User: The target is a MarR family DNA-binding transcriptional regulator from Saccharopolyspora: MTGAAAEKRRAPDSSAETTPSPTDLLAQLTQVSRQADRHLESVLAEFGLHTWEYDVLAALRHDGEPYEMCPGTIGGRLGVSNSAMTNRITRLEKSGLVGRHLSPTNRRIVIIRLTDTGLDLVDRALSAHHEAARHVLDRIPAEDAASLGHLLGELGTALDAS

The starting binder is a nanobody: QVQLVESGGGLVQAGDSLRVSCAGSGFNFSIITMGWFRQAPGKEREFVASIRSGGNADYADSVRGRFTISRDNAESMMYLQMNSLKPEDTAVYYCAAAKYMFLDLTGPYYYNYWGQGTQVTVSS

Predicted complex (target, then binder):
């Protein structure tokens, strides 16, 4: 782009020219989201965790005591197919981080639960993730961080309607 | 379309009990965290209770021990049983659903879908 494009951004009503185009805004969101993902990956590497492992463990932890869910529920919350979730759970079980149990009321239903090892690991990873996120967001005024959160919620709702 | 519809509000006297209900549709209710918020005139919307997909609940200190949140995933219903009601419980009660997973669900920011509210009035 030539200097003419830069000069157009300085028109008298600057509010319209300070707003990125819709495609640029959504592309920026995608790139920032990828930056955040890579930042999390570096934090999780210190715990020997891949993001998908963390996601499963965190979902169980988020559900509260006794930290258990059916595989279909985990998959639904994470947007993961049933076959992929079965494979992930098998690998986490081999790592000693989750266990499989039959439902006491229906022996055809498998329940996935954090082990003591899995709970300890995810709590430490969650704490580290929180501290890493706090360190990043300390560079942003609290009022602006709150506004960002609100706008992300509105954008998510708009994308659902599309 | 996602819809949350509250019902069961009304006028009661202090010390009475009341149960409000929320019907959810247009989303997978069984995997979503649900919550109740309330708003008194001239005040900001405040957290009352939340319930995770597996049934674990959290409560605001002001209602702990008096209110019980529950859910019926098969019927896509959430309930709030309110016992020992006080005049300060007077408010519009809102049903809410959280699209994203968060550990702390006490702020309205965490909820993406909201009902229209049901009025609960507690007279002295």
């Amino acid at each position: 782009m030539t200097g003419a494009a830069a000069e157009k951004r300085r028109a008298p009503d600057s509010s319209a020219e300070t707003t990125p185009s819709p495609t640029d805004l959504l592309a920026q969101l995608t790139q920032v989201s990828r930056q955040a993902d890579r930042h999390l990956e570096s934090v999780l590497a210190e715990f020997g965790l891949h993001t998908w492992e963390y996601d499963v463990l965190a979902a169980l932890r988020h559900d509260g005591e006794p930290y258990e869910m059916c595989p279909g529920t985990i998959g639904g919350r994470l947007g993961v197919s049933n076959s992929a979730m079965t494979n992930r759970i098998t690998r986490l079980e081999k790592s000693g981080l989750v266990g499989r149990h039959l439902s006491p009321t229906n022996r055809r239903i498998v329940i996935i639960r954090l082990t003591d090892t899995g709970l300890d690991l995810v709590d430490r990873a969650l704490s580290a993730h929180h501290e890493a996120a706090r360190h990043v967001l300390d560079r942003i005024p609290a009022e602006d961080a709150a506004s960002l959160g609100h706008l992300l919620g509105e954008l998510g709702t708009a994308l659902d309607a599309s | 379309q996602v819809q949350l519809v509250e019902s069961g509000g009304g006028l009661v006297q202090a010390g009475d009990s009341l149960r409000v209900s929320c019907a959810g549709s247009g989303f997978n209710f069984s995997i979503i965290t649900m919550g109740w918020f309330r708003q008194a005139p001239g005040k900001e919307r405040e957290f009352v209770a939340s319930i995770r997909s597996g049934g674990n609940a959290d409560y605001a200190d002001s209602v702990r021990g008096r209110f019980t949140i529950s859910r019926d995933n098969a019927e896509s219903m959430m309930y709030l049983q309110m016992n020992s009601l006080k005049p300060e419980d007077t408010a519009v009660y809102y049903c809410a659903a959280a699209k994203y997973m968060f550990l702390d669900l006490t702020g309205p920011y965490y909820y993406n879908y909201w009902g229209q509210g049901t009025q609960v009035t507690v007279s002295s």

Where do they meet?

Expert: The binder's CDR1 lies against target T73, G76 and R77, and its CDR2 surrounds target D63. CDR3 covers target A59 and H62 and reaches G149, G156 and D160. Numbering is sequential along each chain and follows no antibody scheme. All structures and binding effects here are computed, and none is measured.

User: Tag the first round, S53H in the binder's CDR2, as better, worse or a tie.

Expert: Worse, by prediction. Binder S53 hydrogen-bonds to target D63, whereas the histidine variant cannot be placed reliably. The ring may fit poorly here, and the starting design stays.

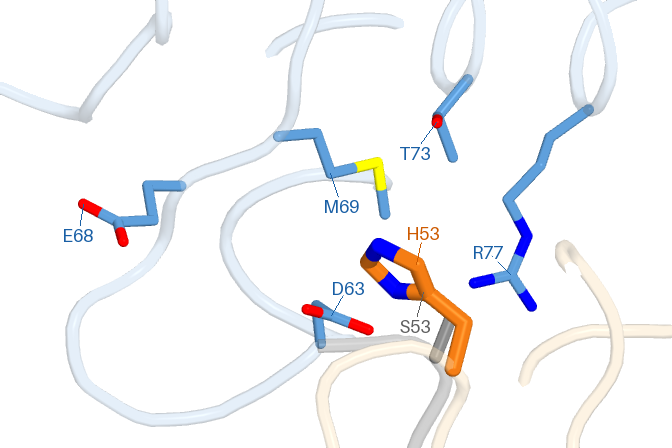
S53H is shown near target D63, T73 and R77, with the old side chain gray, the new one orange and target residues blue. Each close-up shows one of several predicted models, with close polar atoms joined by dashes; the description keeps to bonds found in a majority of the models.

User: Tell me if T33D in CDR1 compromises binding.

Expert: It doesn't; it is predicted to strengthen it. Threonine only grazes target H62 and R77, while aspartate forms a salt bridge with R77. That pairing apparently outweighs the nearby negative charge of target D63 and a lost hydrogen bond from binder K99 to the target G156 backbone. T33D is kept.

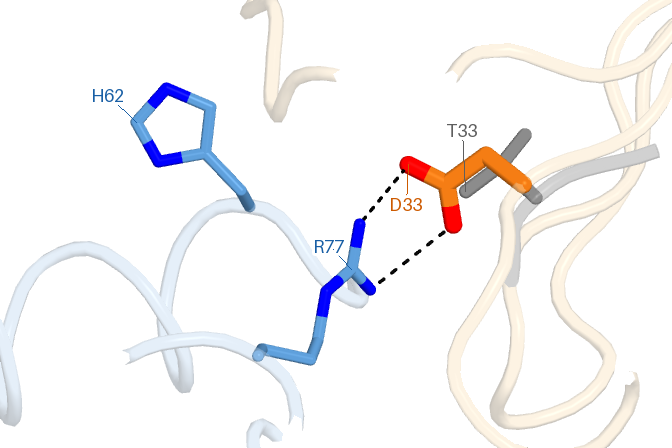
T33D is shown with target H62 and R77.

User: Is D33T with S53R and L103N a downgrade from the best design so far?

Expert: Yes, a large predicted downgrade. The original residues pair with target R77, hydrogen-bond to D63 and R77, and rest against H62, respectively. The variant has no dependable placement, and no single mutation can be blamed.

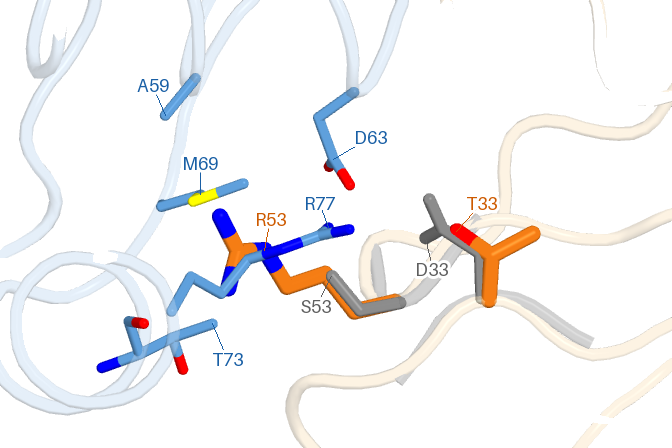
S53R and D33T are overlaid on the earlier pose near target D63 and R77.

User: Are S53P, G54S and L103Y together favourable for binding?

Expert: Yes, favourable in the model, and all three carry forward. P53 trades hydrogen bonds for packing against target T73 and R77. S54 offers target D63 a side-chain hydrogen bond where glycine uses its backbone, and Y103 in CDR3 meets target L126 where leucine meets H62. Binder D33 also escapes its closeness to D63. The credit belongs to the set.

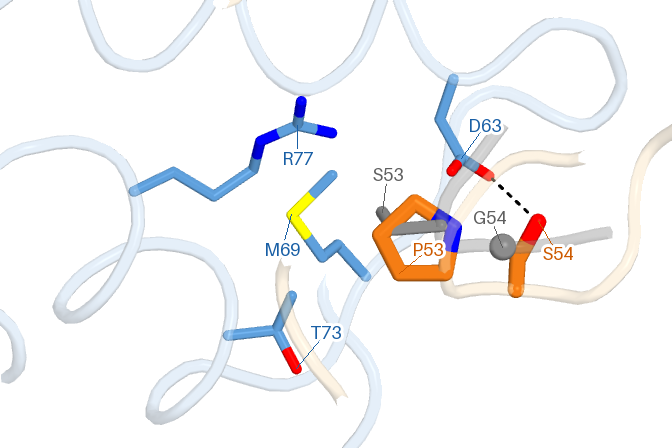
S53P and G54S are shown with target D63, T73 and R77.

User: Better, worse or a tie for A98K with M101L in CDR3?

Expert: Better, as computed, so both stay. Neither residue at 98 holds a lasting target contact. L101 keeps methionine's packing on target R77 but gives up A59 and H62. Binder I31 gains contact with R77 and binder R52 bonds to the target D63 backbone, while binder N56 and F102 each lose a hydrogen bond. These exchanges don't clearly explain the gain.

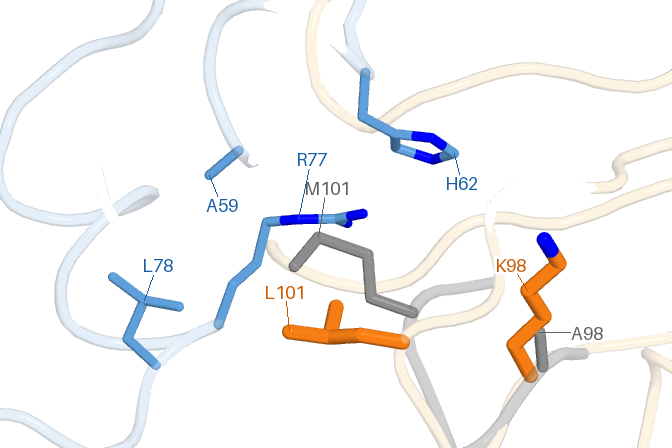
M101L and A98K are shown with target A59, H62 and R77.

User: Do D33H, S54A and F102Y compromise binding?

Expert: Yes, predicted binding suffers badly, and no reliable pose emerges. Binder F102 has no stable contact to lose, but the other mutations remove the charge paired with target R77 and the hydroxyl bonded to target D63. Those losses are plausible causes.

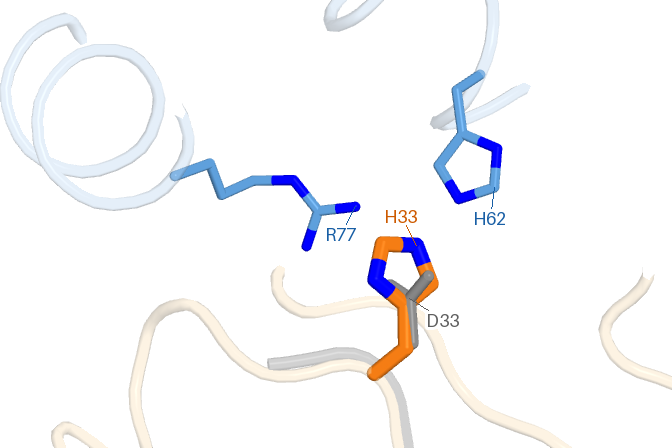
D33H is overlaid on the earlier pose beside target H62 and R77.

User: Should L105Y in CDR3 count as a downgrade?

Expert: No, a predicted upgrade, and it is kept. Leucine makes no consistent contact, whereas tyrosine hydrogen-bonds to the target H62 backbone. Its reach and polar tip probably add an anchor, although binder I31 stops packing against target R77.

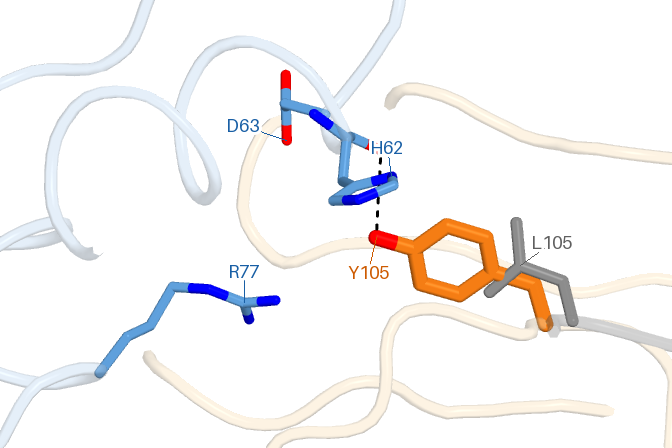
L105Y is shown with target H62, D63 and R77.

User: Is R52K in CDR2 a favourable change?

Expert: No, it is modelled as strongly unfavourable. Arginine lies against target D63, and lysine touches both D63 and H62. However, binder Y105 loses its bond to H62, and binder Y103 loses the contact it now has with target A59. The charge is unchanged, so arginine's shape may help position CDR3.

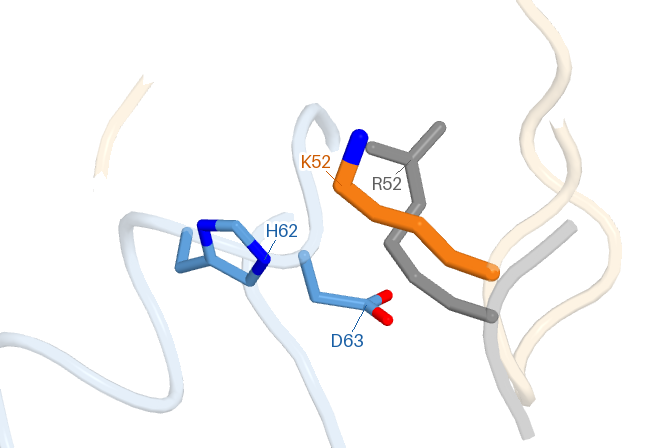
R52K is shown with target H62 and D63.

User: How would you tag R52G with S54K and Y105F?

Expert: Far worse, by prediction, with no trustworthy pose. The set removes the arginine resting on target D63 and the hydroxyls that bond to D63 and the H62 backbone. Their separate costs are unknown.

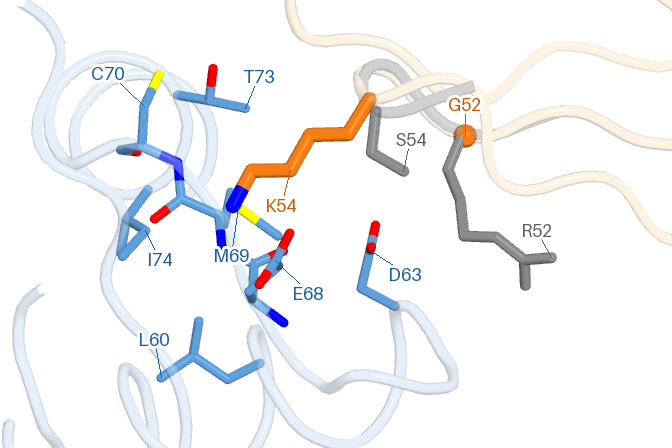
S54K and R52G are overlaid on the earlier pose near target D63, E68 and M69.

User: Tell me if N56S, L101P and Y109L compromise binding.

Expert: Yes, severely, in the model. S56 keeps asparagine's bond to the target D63 backbone but loses the one to its side chain. P101 still touches target R77. L109 merely brushes target A146 and H150, where tyrosine packs against and bonds to G149. Binder Y103 also leaves target A59, and new contacts with H62 evidently don't compensate.

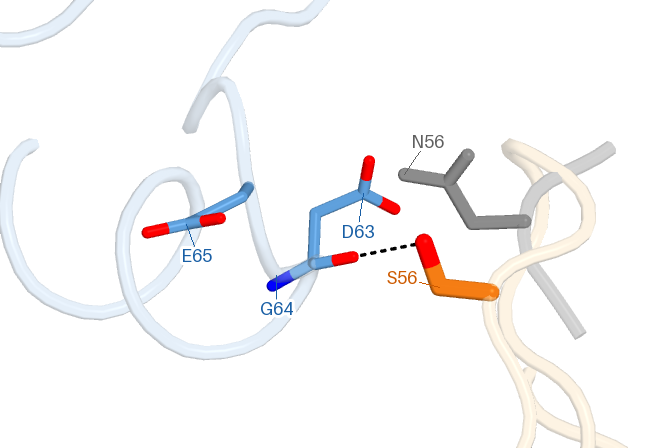
N56S is shown with target D63, G64 and E65.

User: Is D33G a downgrade from the best design so far?

Expert: Yes, a computed downgrade. Glycine loses the salt bridge with target R77 and makes no lasting contact, while binder Y105 switches its hydrogen bond from target H62 to R77. This supports the value of an acid at 33.

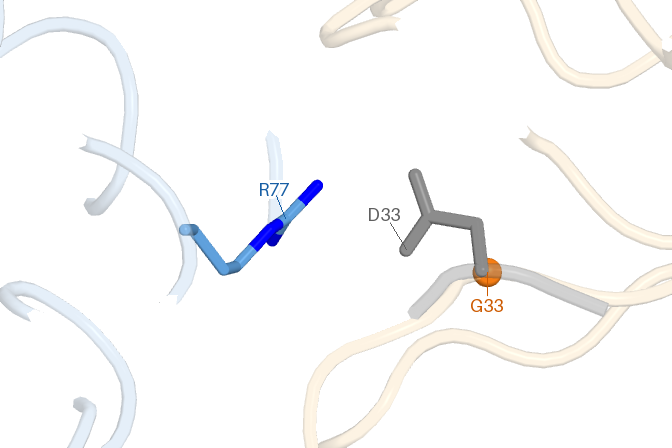
D33G is shown with target R77.

User: Could you say whether S54P, Y103T and Y109K are favourable together?

Expert: They are predicted to be highly unfavourable. Binder S54 bonds to target D63, Y103 covers target A58, A59 and H62, and Y109 holds target G149. With all three replaced, the model cannot settle on a placement, and the cause can't be narrowed further.

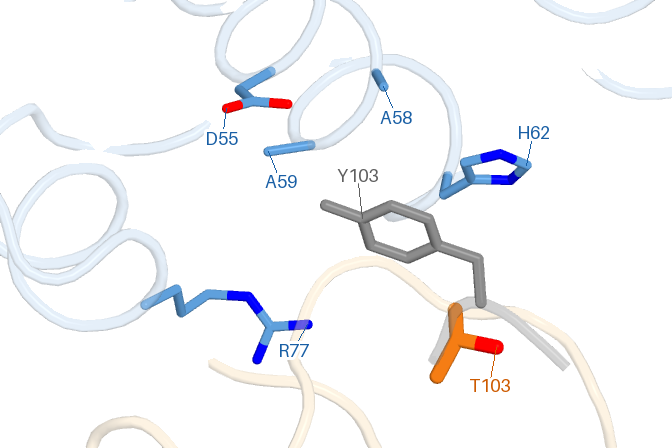
Y103T is overlaid on the earlier pose near target A58, A59 and H62.

User: Tag S54N alone: better, worse or a tie?

Expert: Far worse, as modelled. Asparagine touches target D63 and bonds to its backbone, whereas serine bonds to its side chain. Binder N56 loses its own bond to that side chain, and binder Y103 leaves target A59 and H62. Despite added CDR1 contacts, the larger residue seems to disturb a close fit.

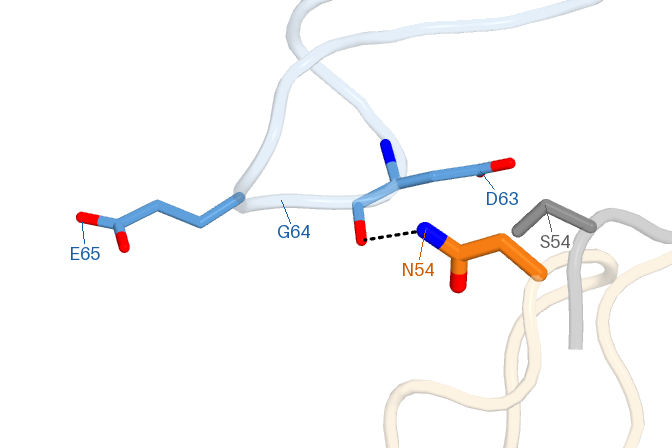
S54N is shown with target D63, G64 and E65.

User: Does I32R in CDR1 with K99M in CDR3 compromise binding?

Expert: Yes, binding is expected to weaken. I32 only skims target R77, and arginine finds no steady partner. M99 lies against target G156 and D160 but cannot form lysine's salt bridge with D160, and binder Y109 loses its bond to target G149. The lost charge pair is a likely cause, though it isn't isolated.

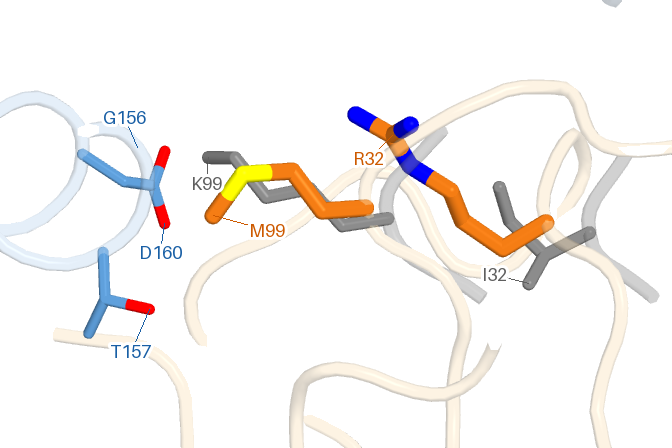
K99M and I32R are shown with target G156 and D160.

User: Would R52K with N56Y be a downgrade?

Expert: Yes, a large one by prediction. K52 adds packing and a backbone hydrogen bond at target H62, but Y56 exchanges asparagine's bonds to target D63 for contact with G64. Binder Y103 loses packing and Y105 its hydrogen bond, much as with R52K alone, so the share owed to N56Y is unclear.

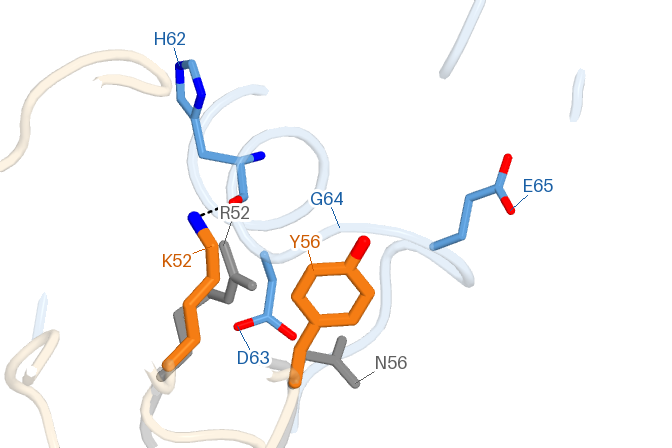
R52K and N56Y are shown with target H62, D63 and G64.

User: Is Y103F favourable for binding?

Expert: No, unfavourable in the model. Phenylalanine keeps target A58 and H62 but swaps A59 for L126. Binder Y105 and Y109 lose their bonds to the target backbone, although binder D33 gains one to H62. The hydroxyl of Y103 has no hydrogen bond to the target, so it may help by seating the loop.

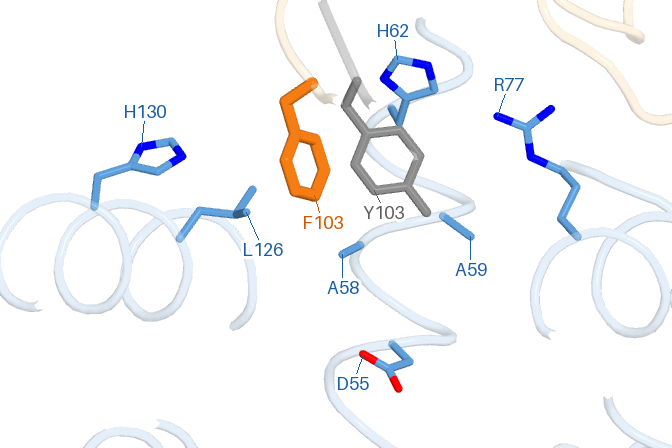
Y103F is shown with target A58, A59, H62 and L126.

User: And which tag does Y103L get?

Expert: Worse, as computed. Leucine touches target H62 but misses A58 and A59. Binder Y105 and Y109 again lose their hydrogen bonds while D33 gains one, suggesting that a hydrophobic side chain alone can't stand in for tyrosine here.

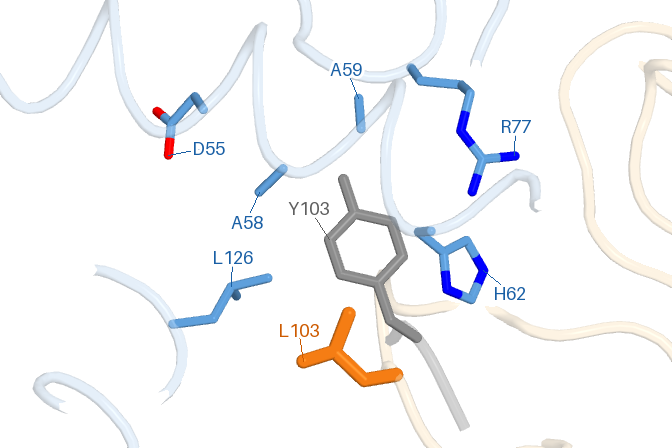
Y103L is shown with target A58, A59 and H62.

User: Which design comes out best overall?

Expert: The one carrying T33D, S53P, G54S, A98K, M101L, L103Y and L105Y is predicted to be far better than the start, with a confidently modelled interface: QVQLVESGGGLVQAGDSLRVSCAGSGFNFSIIDMGWFRQAPGKEREFVASIRPSGNADYADSVRGRFTISRDNAESMMYLQMNSLKPEDTAVYYCAAKKYLFYDYTGPYYYNYWGQGTQVTVSS

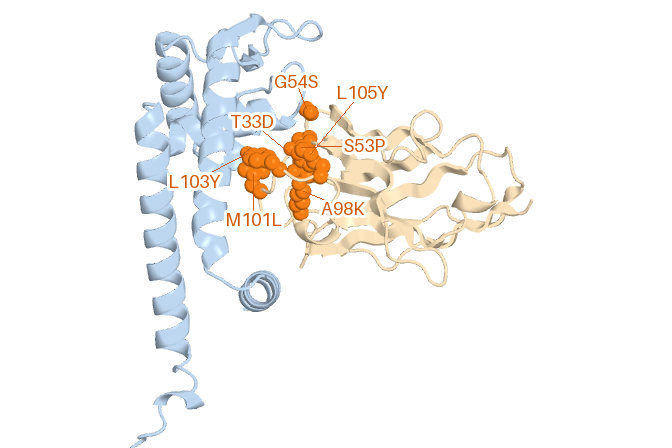
The final complex is shown with the target pale blue, the binder pale orange and side chains that differ from the start as orange spheres.

User: What does this target want from a binder?

Expert: Around target R77, the predictions favor an acid at binder 33, with P53 and L101 packed alongside, though those two enter only with other mutations. Around target D63, they favor arginine at 52 and compact hydrogen-bond donors, serine at 54 and asparagine at 56.

In CDR3, they favor tyrosine at 103 against target A58, A59 and H62, and at 105 for the H62 backbone. Evidence from combined mutations also supports keeping binder K99 opposite target D160 and binder Y109 on target G149.

They argue against removing the charge at 33, enlarging 54 or putting histidine at 53. Even conservative mutations such as R52K and Y103F weaken predicted binding, apparently by unsettling contacts that other residues make.